Antibody binding to a HypC/HybG/HupF family chaperone

The site on this bacterial HypC/HybG/HupF family hydrogenase formation chaperone posed a mixed chemical problem. Acidic side chains, an arginine and exposed backbone needed polar partners to replace water, while nearby alanines, prolines and a tyrosine offered nonpolar surface to cover.

Target sequence: MCLGIPGKVLEIREQDALPMGKVEFGGIAKEVCLAYVPEAQVGDYVLVHVGFAISRIDEEEAREIFSYIEQIGQLGELEDAEPPLPEADAASLEAAP

Starting antibody Fv: VH: QVQLVQSGAEVKKPGASVKVSCKASGYTFTHHSTHWVRQAPGQGLEYMGWINSKDGNTNYAQKFQGRVTMTRDTSISTVYMEVRRLRSDDTAVYYCATRFGKDFVWGQGTLVTVSS VL: DIVMTQSPSSLSASVGDRVTITCRASQNIDIFLHWYQHEPGKAPKLLIYAASNLAGGVTSRFSGSGSGTDFTLTISTLQPEDFATYYCLQMGSSIYTFGGGTKVDIK

In silico complex, binder last:
Amino acid sequence: MCLGIPGKVLEIREQDALPMGKVEFGGIAKEVCLAYVPEAQVGDYVLVHVGFAISRIDEEEAREIFSYIEQIGQLGELEDAEPPLPEADAASLEAAP
Amino acid sequence: QVQLVQSGAEVKKPGASVKVSCKASGYTFTHHSTHWVRQAPGQGLEYMGWINSKDGNTNYAQKFQGRVTMTRDTSISTVYMEVRRLRSDDTAVYYCATRFGKDFVWGQGTLVTVSS
Amino acid sequence: DIVMTQSPSSLSASVGDRVTITCRASQNIDIFLHWYQHEPGKAPKLLIYAASNLAGGVTSRFSGSGSGTDFTLTISTLQPEDFATYYCLQMGSSIYTFGGGTKVDIK
């Protein structure tokens, strides 16, 4: 069982035979591979681990997981107030000129 | 609504070339690669390759390396697929397709007949 | 390119029969195997995505299983509308590959 970070799908793309999504995490958007959750649509919430969406979840589940992450952060001096996925090229998600 | 509209049927002689167009609408053309698939009469579906609509990069199935060229024109949201040195076994319906998540939207198909 | 070996190439069955179709990949493709139903003159119809997930609007008579290299499509109780050709499609590499297809005919 992996702890995933909930995010909201803003855009779906498919280039080079690879399904990708722009996923928002607390106001920051990152490029995420959607190969394991190809049913994901814009507006869906997904759990993301190491740059990959691993499951689709509903908004209530997303809130519950965020709440759990906050609790973990309070059980010690966890410096993970905003636990990000490993950073892909988030700047490159915004467009080609 | 997402739509792929292909050029019309072609009849060609062996040794000639054919260029099939696929015009996209209803989505951001540069966000999705275009895939090509063919089906010869009485045969199964055969994957040919894709073109990245944004940068023009291509990847072809091994069987088609050296005979197929895909290009695109982003100003008119159109992909072209050319098969050179046609043989009778290239007679098929050629489809373009664009992937959205789990599934494709398909063009209507283009029959290319190669006969002497 | 990954070779997909689909079997059988054809079968005859009666309404009500259980039908099993298999695909084997030449290398590990994880769960990235999809099943399509195809009738001549129509676009292929997605039945199962990512090995085991039922596509929207598809009857639960269809199910898929497998991962890695061995995959199975099952039709639990064949109906008249299920007589078609079925294809697996691997999307686990930079070049996709169809299986050879399975034609399901009425007995």
């Amino acid at each position: 069982m992996c702890l995933g970070i909930p995010g909201k799908v803003l855009e779906i793309r498919e280039q080079d035979a690879l399904p990708m999504g722009k996923v928002e995490f607390g106001g920051i958007a990152k490029e995420v591979c959607l190969a394991y959750v190809p049913e994901a649509q814009v507006g869906d919430y997904v759990l993301v681990h190491v740059g990959f969406a691993i499951s689709r979840i509903d908004e209530e589940e997303a809130r519950e997981i965020f709440s759990y992450i906050e609790q973990i952060g309070q059980l010690g001096e966890l410096e993970d107030a905003e636990p990000p996925l490993p950073e892909a090229d988030a700047a490159s998600l915004e467009a080609a000129p | 609504q997402v739509q792929l509209v292909q050029s019309g049927a072609e009849v060609k002689k062996p040794g000639a070339s054919v260029k099939v167009s696929c015009k996209a609408s209803g989505y951001t053309f540069t966000h999705h690669s275009t895939h090509w698939v063919r089906q010869a009469p009485g045969q199964g579906l055969e994957y040919m390759g894709w073109i990245n609509s944004k940068d023009g990069n291509t990847n072809y199935a091994q069987k088609f390396q050296g005979r197929v060229t895909m290009t695109r024109d982003t100003s008119i949201s159109t992909v072209y697929m050319e098969v050179r040195r046609l043989r009778s076994d290239d007679t098929a319906v050629y489809y373009c397709a664009t992937r959205f998540g789990k599934d494709f939207v398909w063009g209507q198909g283009t029959l290319v007949t190669v006969s002497s | 390119d990954i070779v997909m070996t689909q079997s059988p190439s054809s079968l005859s069955a009666s309404v009500g029969d259980r039908v099993t179709i298999t695909c084997r990949a030449s290398q590990n493709i994880d769960i990235f195997l999809h099943w399509y139903q195809h009738e001549p003159g129509k676009a292929p119809k997605l039945l199962i995505y990512a090995a085991s997930n039922l596509a929207g609007g598809v009857t639960s008579r269809f199910s898929g299983s497998g991962s890695g290299t061995d995959f199975t499509l099952t039709i639990s109780t064949l109906q008249p509308e299920d007589f078609a050709t079925y294809y697996c499609l691997q999307m686990g590499s930079s070049i996709y590959t169809f299986g050879g297809g399975t034609k399901v005919d009425i007995k």

All structures and effects were computed, by comparing predicted interfaces, and none was measured. Numbering runs sequentially along each chain.

At the start, the heavy-chain loops lay along target R13, E14, D16, A17 and P19, with CDR-H3 also reaching P38 and E39. Light-chain residues covered target A17, A35, Y36, P38 and E39.

1. Owing to heavy-chain T30L, H31G, N52S and S53E, the complex was predicted to weaken greatly. Heavy-chain H31 had rested against target R13 and paired backbones with E14, while heavy-chain N52 had hydrogen-bonded to target D16. Shortening both side chains may have removed support, but no reliable pose emerged and no single mutation could be blamed.

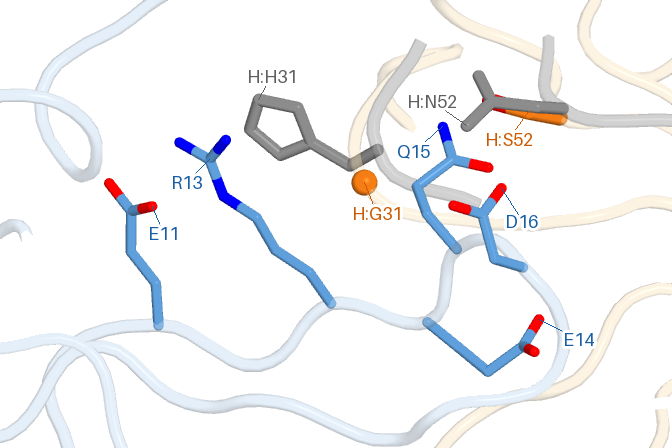
Heavy-chain H31G and N52S overlaid on the earlier pose, with old side chains gray, new ones orange, and target E11, R13, E14, Q15 and D16 blue. In every panel, a dashed line is a polar contact in that particular model; the text goes by what most predictions agree on, which may be fewer bonds.

2. The binder with light-chain F32L was predicted to outbind the running best by a wide margin, and the mutation was kept. In CDR-L1, leucine lay against target A35 and Y36, as phenylalanine had. A smaller, branched side chain may have fitted this patch better than a flat ring, though the unchanged partners did not explain so large a gain.

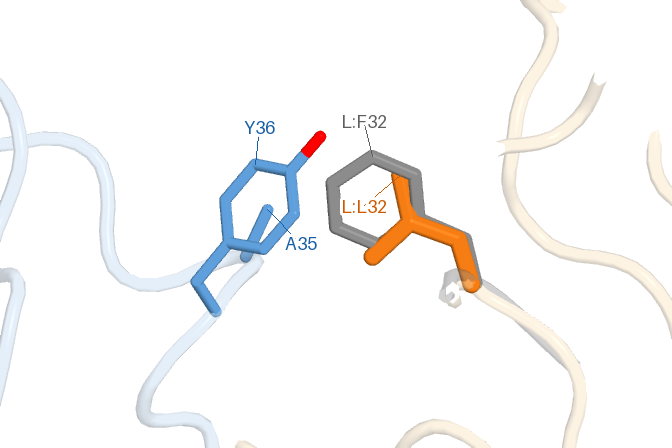
Light-chain F32L beside target A35 and Y36, with the old binder overlaid on the new pose.

3. For this binder, heavy-chain T28N, H31S and F100Q with light-chain Y96F severely hindered predicted binding. In the running best, heavy-chain H31 had hydrogen-bonded to target E11, and light-chain Y96 to the backbone of target A17. Phenylalanine lacks the hydroxyl for the latter bond, a possible cost that the uncertain model could not confirm.

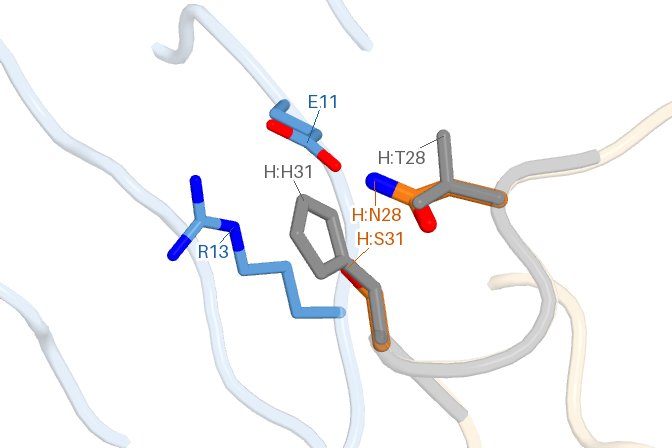
Heavy-chain H31S and T28N overlaid on the earlier pose, with target E11 and R13.

4. Owing to heavy-chain W50Y, G101F and K102N with light-chain I31V, the modelled complex weakened sharply and had no dependable geometry. Heavy-chain W50 had covered target D16 and A17, and light-chain I31 had met target Y36. Heavy-chain G101 had grazed target I12, P19 and P38, so a ring there may have crowded the interface.

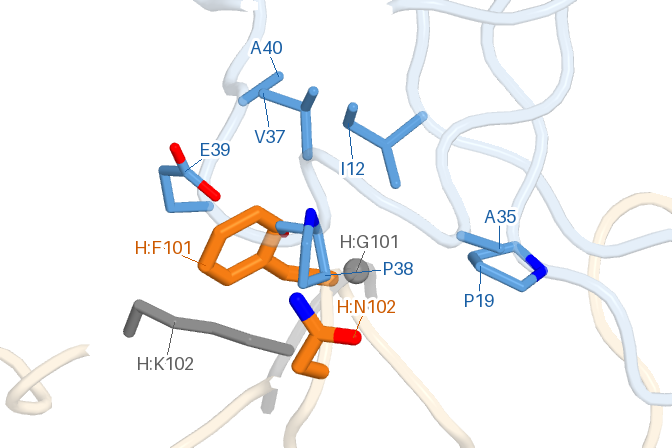
Heavy-chain G101F and K102N overlaid on the earlier pose, with target I12, P19, A35, V37, P38, E39 and A40.

5. The binder with heavy-chain K102P was predicted to underperform the running best. Proline still lay against target P38 and E39, but had neither lysine's charge nor the backbone NH that had bonded to P38. As the pose moved, heavy-chain S33 paired backbones with target E14, while heavy-chain H32 lost target I12 and R13, and heavy-chain H35 lost its packing against target E14.

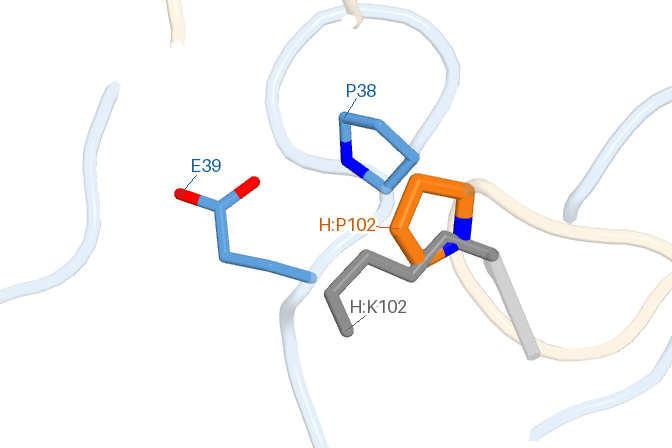
Heavy-chain K102P beside target P38 and E39.

6. For this binder, heavy-chain F100Q strongly hindered predicted binding. The CDR-H3 phenylalanine had only brushed target I12, and glutamine found no lasting partner. Heavy-chain H32 and H35 lost the same contacts as in candidate 5. Target R13 gained a hydrogen bond from heavy-chain H31 but came close to the like charge of heavy-chain K54. The ring may therefore have acted indirectly, supporting neighbouring residues in this particular pose.

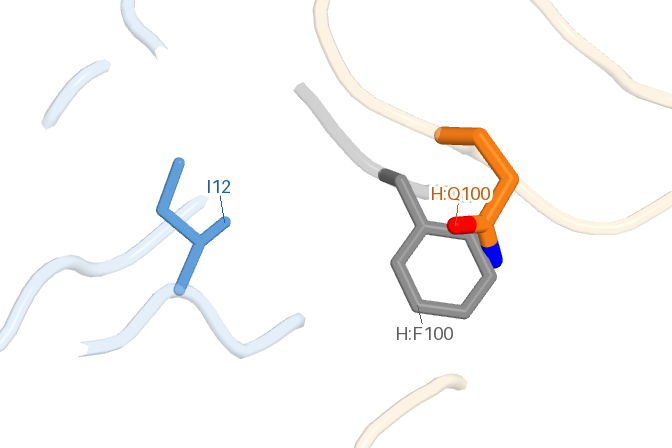
Heavy-chain F100Q beside target I12.

7. Owing to heavy-chain H32D, S33K, W50M and K102M, the complex was expected to weaken greatly. All four positions had touched the target, with heavy-chain H32 and S33 bonding to the backbone of target I12 and D16, respectively. Lysine may have been too long for the serine's place, but the candidate could not be positioned reliably.

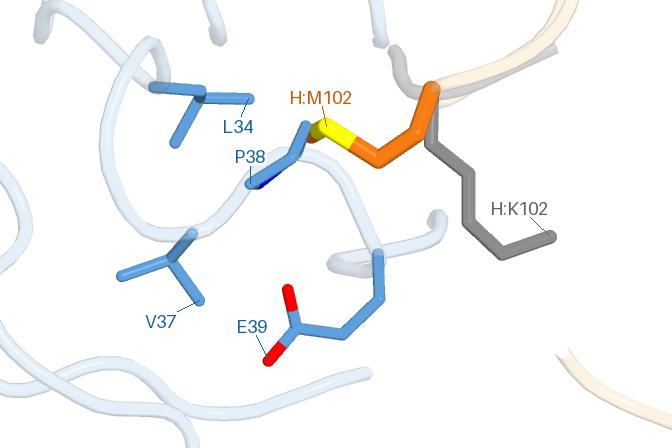
Heavy-chain K102M overlaid on the earlier pose, with target L34, V37, P38 and E39.

8. The binder with heavy-chain H31S, H32S and F100Q plus light-chain Y96F fell far below the running best in predicted binding. Side chains that had hydrogen-bonded to target E11, I12 and A17 were replaced, and no trustworthy pose remained. Heavy-chain F100Q had been costly alone, so the share of the other mutations was unclear.

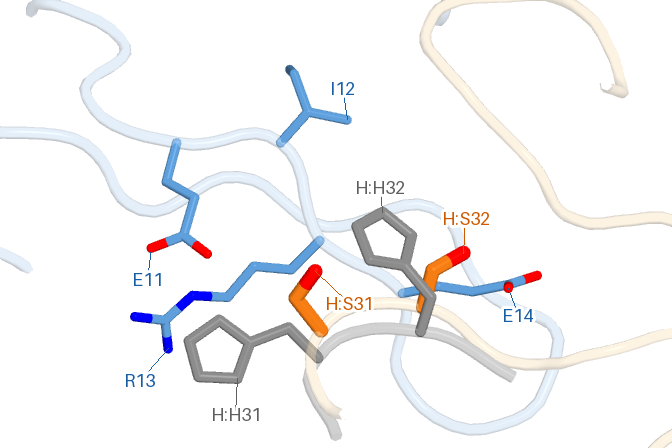
Heavy-chain H31S and H32S overlaid on the earlier pose, with target E11, I12, R13 and E14.

9. For this binder, heavy-chain S33A greatly hindered computed binding. The CDR-H1 serine had bonded through its backbone to target E14 and through its hydroxyl to the backbone of target D16. Alanine merely skimmed target E14 and A17, and heavy-chain H32 lost its bond to target I12. The hydroxyl probably helped hold the loop in this arrangement.

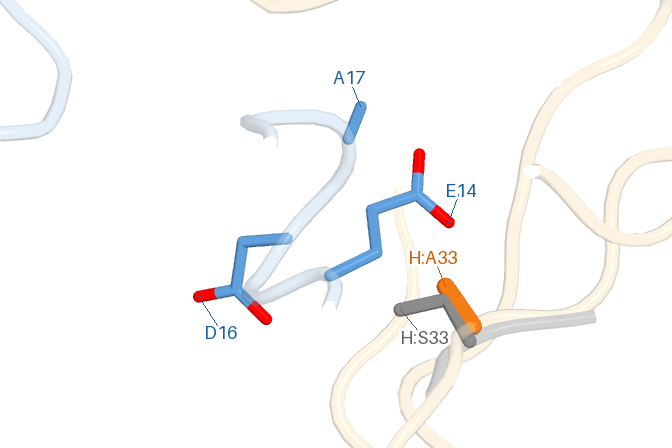
Heavy-chain S33A beside target E14, D16 and A17.

10. Owing to heavy-chain K102L, the modelled complex weakened sharply. Leucine kept the backbone bond to target P38 and the packing against P38 and E39, yet the binder shifted and heavy-chain H32 again released target I12. Since proline had also done poorly, losing the positive charge near target E39 was a likelier shared cause than losing the bond to P38.

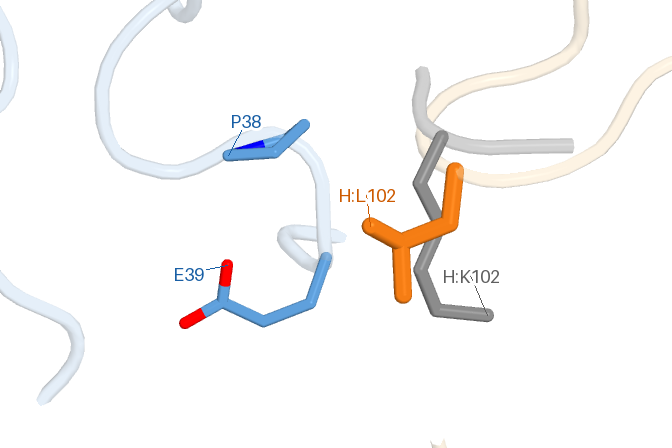
Heavy-chain K102L beside target P38 and E39.

11. The binder with heavy-chain H31K and W50F plus light-chain I31L and Y96T was predicted to underperform the running best badly. Heavy-chain H31 had lain against target R13, which could repel a lysine. Smaller replacements for heavy-chain W50 and light-chain Y96 may also have uncovered target A17. The pose was too uncertain to check either idea.

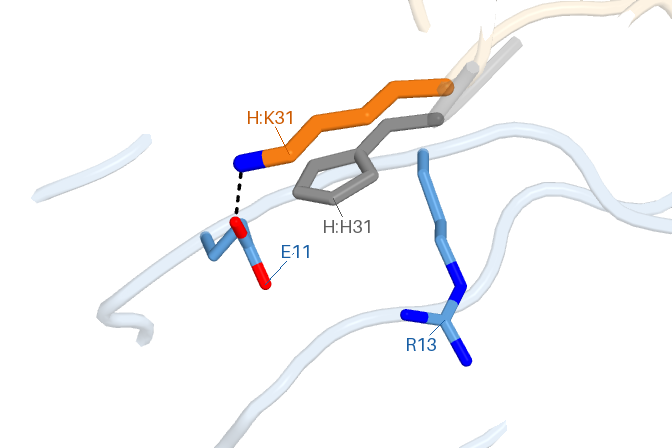
Heavy-chain H31K with target E11 and R13.

12. For this binder, heavy-chain S33A, K54D and K102P with light-chain N53K helped predicted binding, and all four entered the running best. Previously unengaged positions now matched the target's charges: heavy-chain D54 formed a salt bridge with target R13, while light-chain K53 formed one with target E39 and bonded to the backbone of target Y36. Heavy-chain A33 and P102 lost their predecessors' hydrogen bonds but rested against target E14 and P38, respectively. In the shifted pose, heavy-chain N52 and N57 gained bonds to target D16, and heavy-chain H32 left target I12 and R13. The new charge pairs may have offset two mutations that were harmful alone, although neither pair was tested separately.

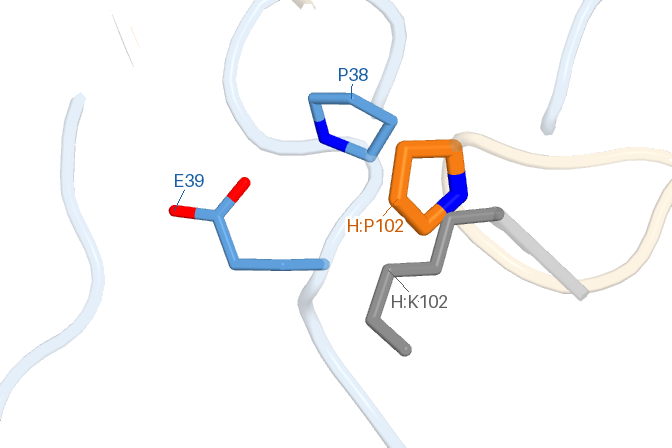
Heavy-chain K102P beside target P38 and E39.

13. Owing to heavy-chain N52L, D55H and P102S with light-chain S94D, the complex was predicted to weaken greatly. Target D16 lost its hydrogen bonds from heavy-chain N52 and N57, and the new leucine leaned on target Q15 instead. Light-chain D94 also brought a negative charge to the edge of target D16. These costs apparently outweighed removing the like charge of heavy-chain D55 and restoring a backbone bond from heavy-chain S102 to target P38.

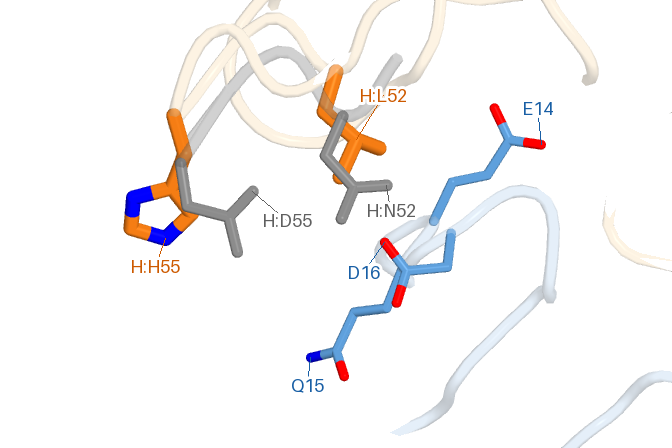
Heavy-chain N52L and D55H beside target E14, Q15 and D16.

14. The binder with light-chain M91T roughly matched the running best in predicted binding and was not kept. Neither side chain at this CDR-L3 position held a steady contact with the target. Heavy-chain R99 gained a salt bridge with target E14 but left P19, changes that may have cancelled.

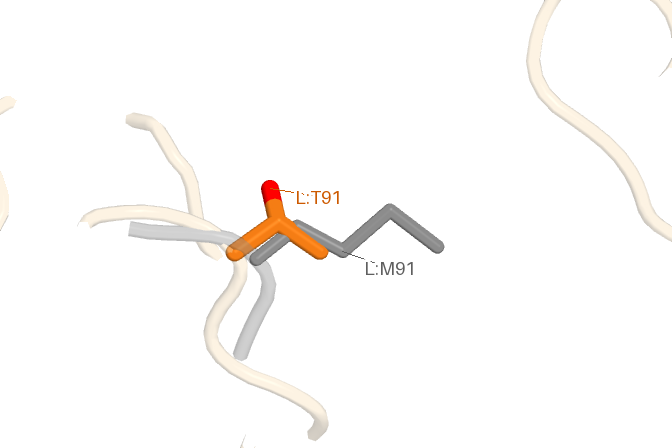
Light-chain M91T, with no target residue near enough to draw.

15. For this binder, heavy-chain F100Q was about binding-neutral in the prediction and was not carried forward. Neither residue engaged the target, but the pose moved: heavy-chain H31 hydrogen-bonded to target R13, heavy-chain R99 formed a salt bridge with target E14, and heavy-chain P102 reached target E39. The heavy-chain H32 contacts lost in candidate 6 were already absent, which may explain why the mutation was now tolerated.

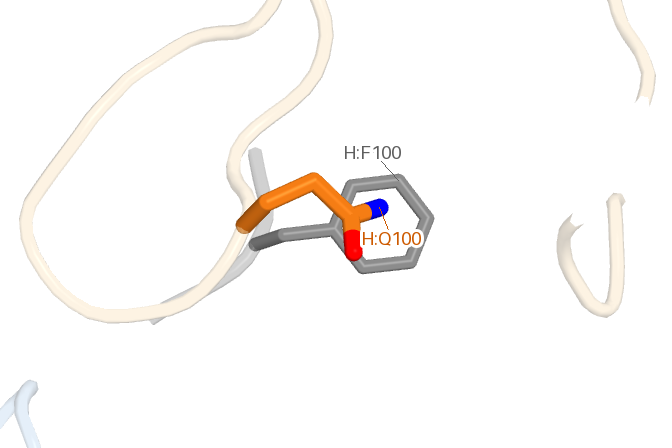
Heavy-chain F100Q, with no target residue near enough to draw.

16. Owing to heavy-chain D54L with light-chain I31L, Y49H and Y96I, the modelled complex weakened severely, leaving no credible pose. The mutations removed the carboxylate paired with target R13 and the hydroxyl bonded to target A17, and reshaped the surface facing target Y36, P38 and E39. Any of these could have contributed.

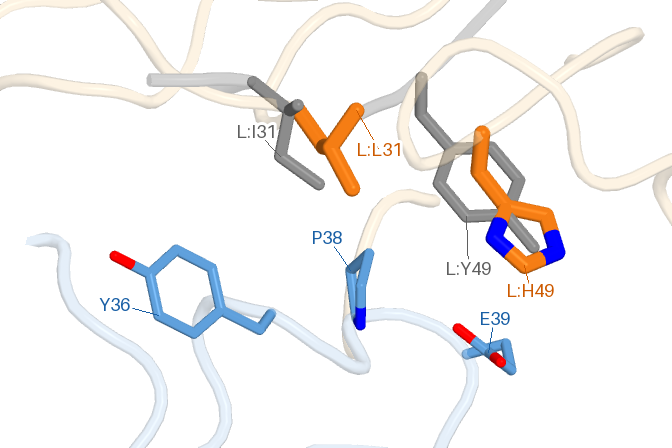
Light-chain Y49H and I31L with target Y36, P38 and E39.

The best design overall was candidate 12, carrying light-chain F32L and N53K with heavy-chain S33A, K54D and K102P. Its interface was modelled with confidence, and its predicted binding was far better than that of the start.

Final sequence: VH: QVQLVQSGAEVKKPGASVKVSCKASGYTFTHHATHWVRQAPGQGLEYMGWINSDDGNTNYAQKFQGRVTMTRDTSISTVYMEVRRLRSDDTAVYYCATRFGPDFVWGQGTLVTVSS VL: DIVMTQSPSSLSASVGDRVTITCRASQNIDILLHWYQHEPGKAPKLLIYAASKLAGGVTSRFSGSGSGTDFTLTISTLQPEDFATYYCLQMGSSIYTFGGGTKVDIK

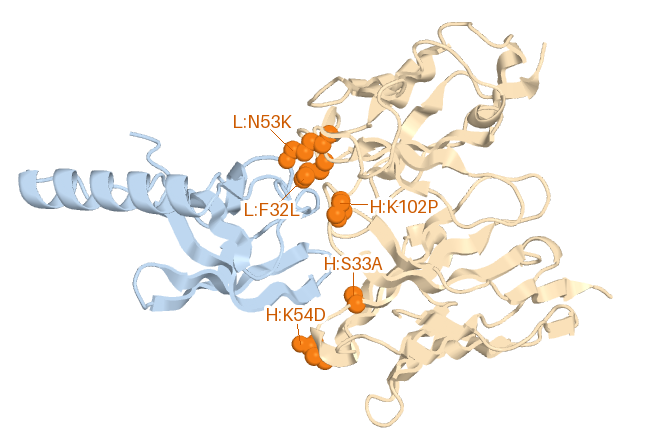
The final complex, with the target pale blue, the binder pale orange, and side chains that differ from the start as orange spheres.

The predictions favored a binder that met each part of the site with matching chemistry. The clearest single gain was leucine at light-chain 32, against target A35 and Y36. Charge matching was favored as part of a combination, with an acid at heavy-chain 54 for target R13 and a base at light-chain 53 for target E39. Polar partners held the centre: heavy-chain H31 and H35 for target E14, and heavy-chain N52 and N57 for target D16. Aromatic heavy-chain W50 and light-chain Y96 covered target A17, and light-chain Y49 covered target P38 and E39, although these three were only ever mutated in groups.

The predictions disfavored combinations that stripped those polar partners or shrank those rings. They also disfavored the lone mutations of heavy-chain S33, F100 and K102 while heavy-chain H32 still gripped the target. Alanine, glutamine and proline, respectively, were tolerated there only in designs that carried the new charge pairs.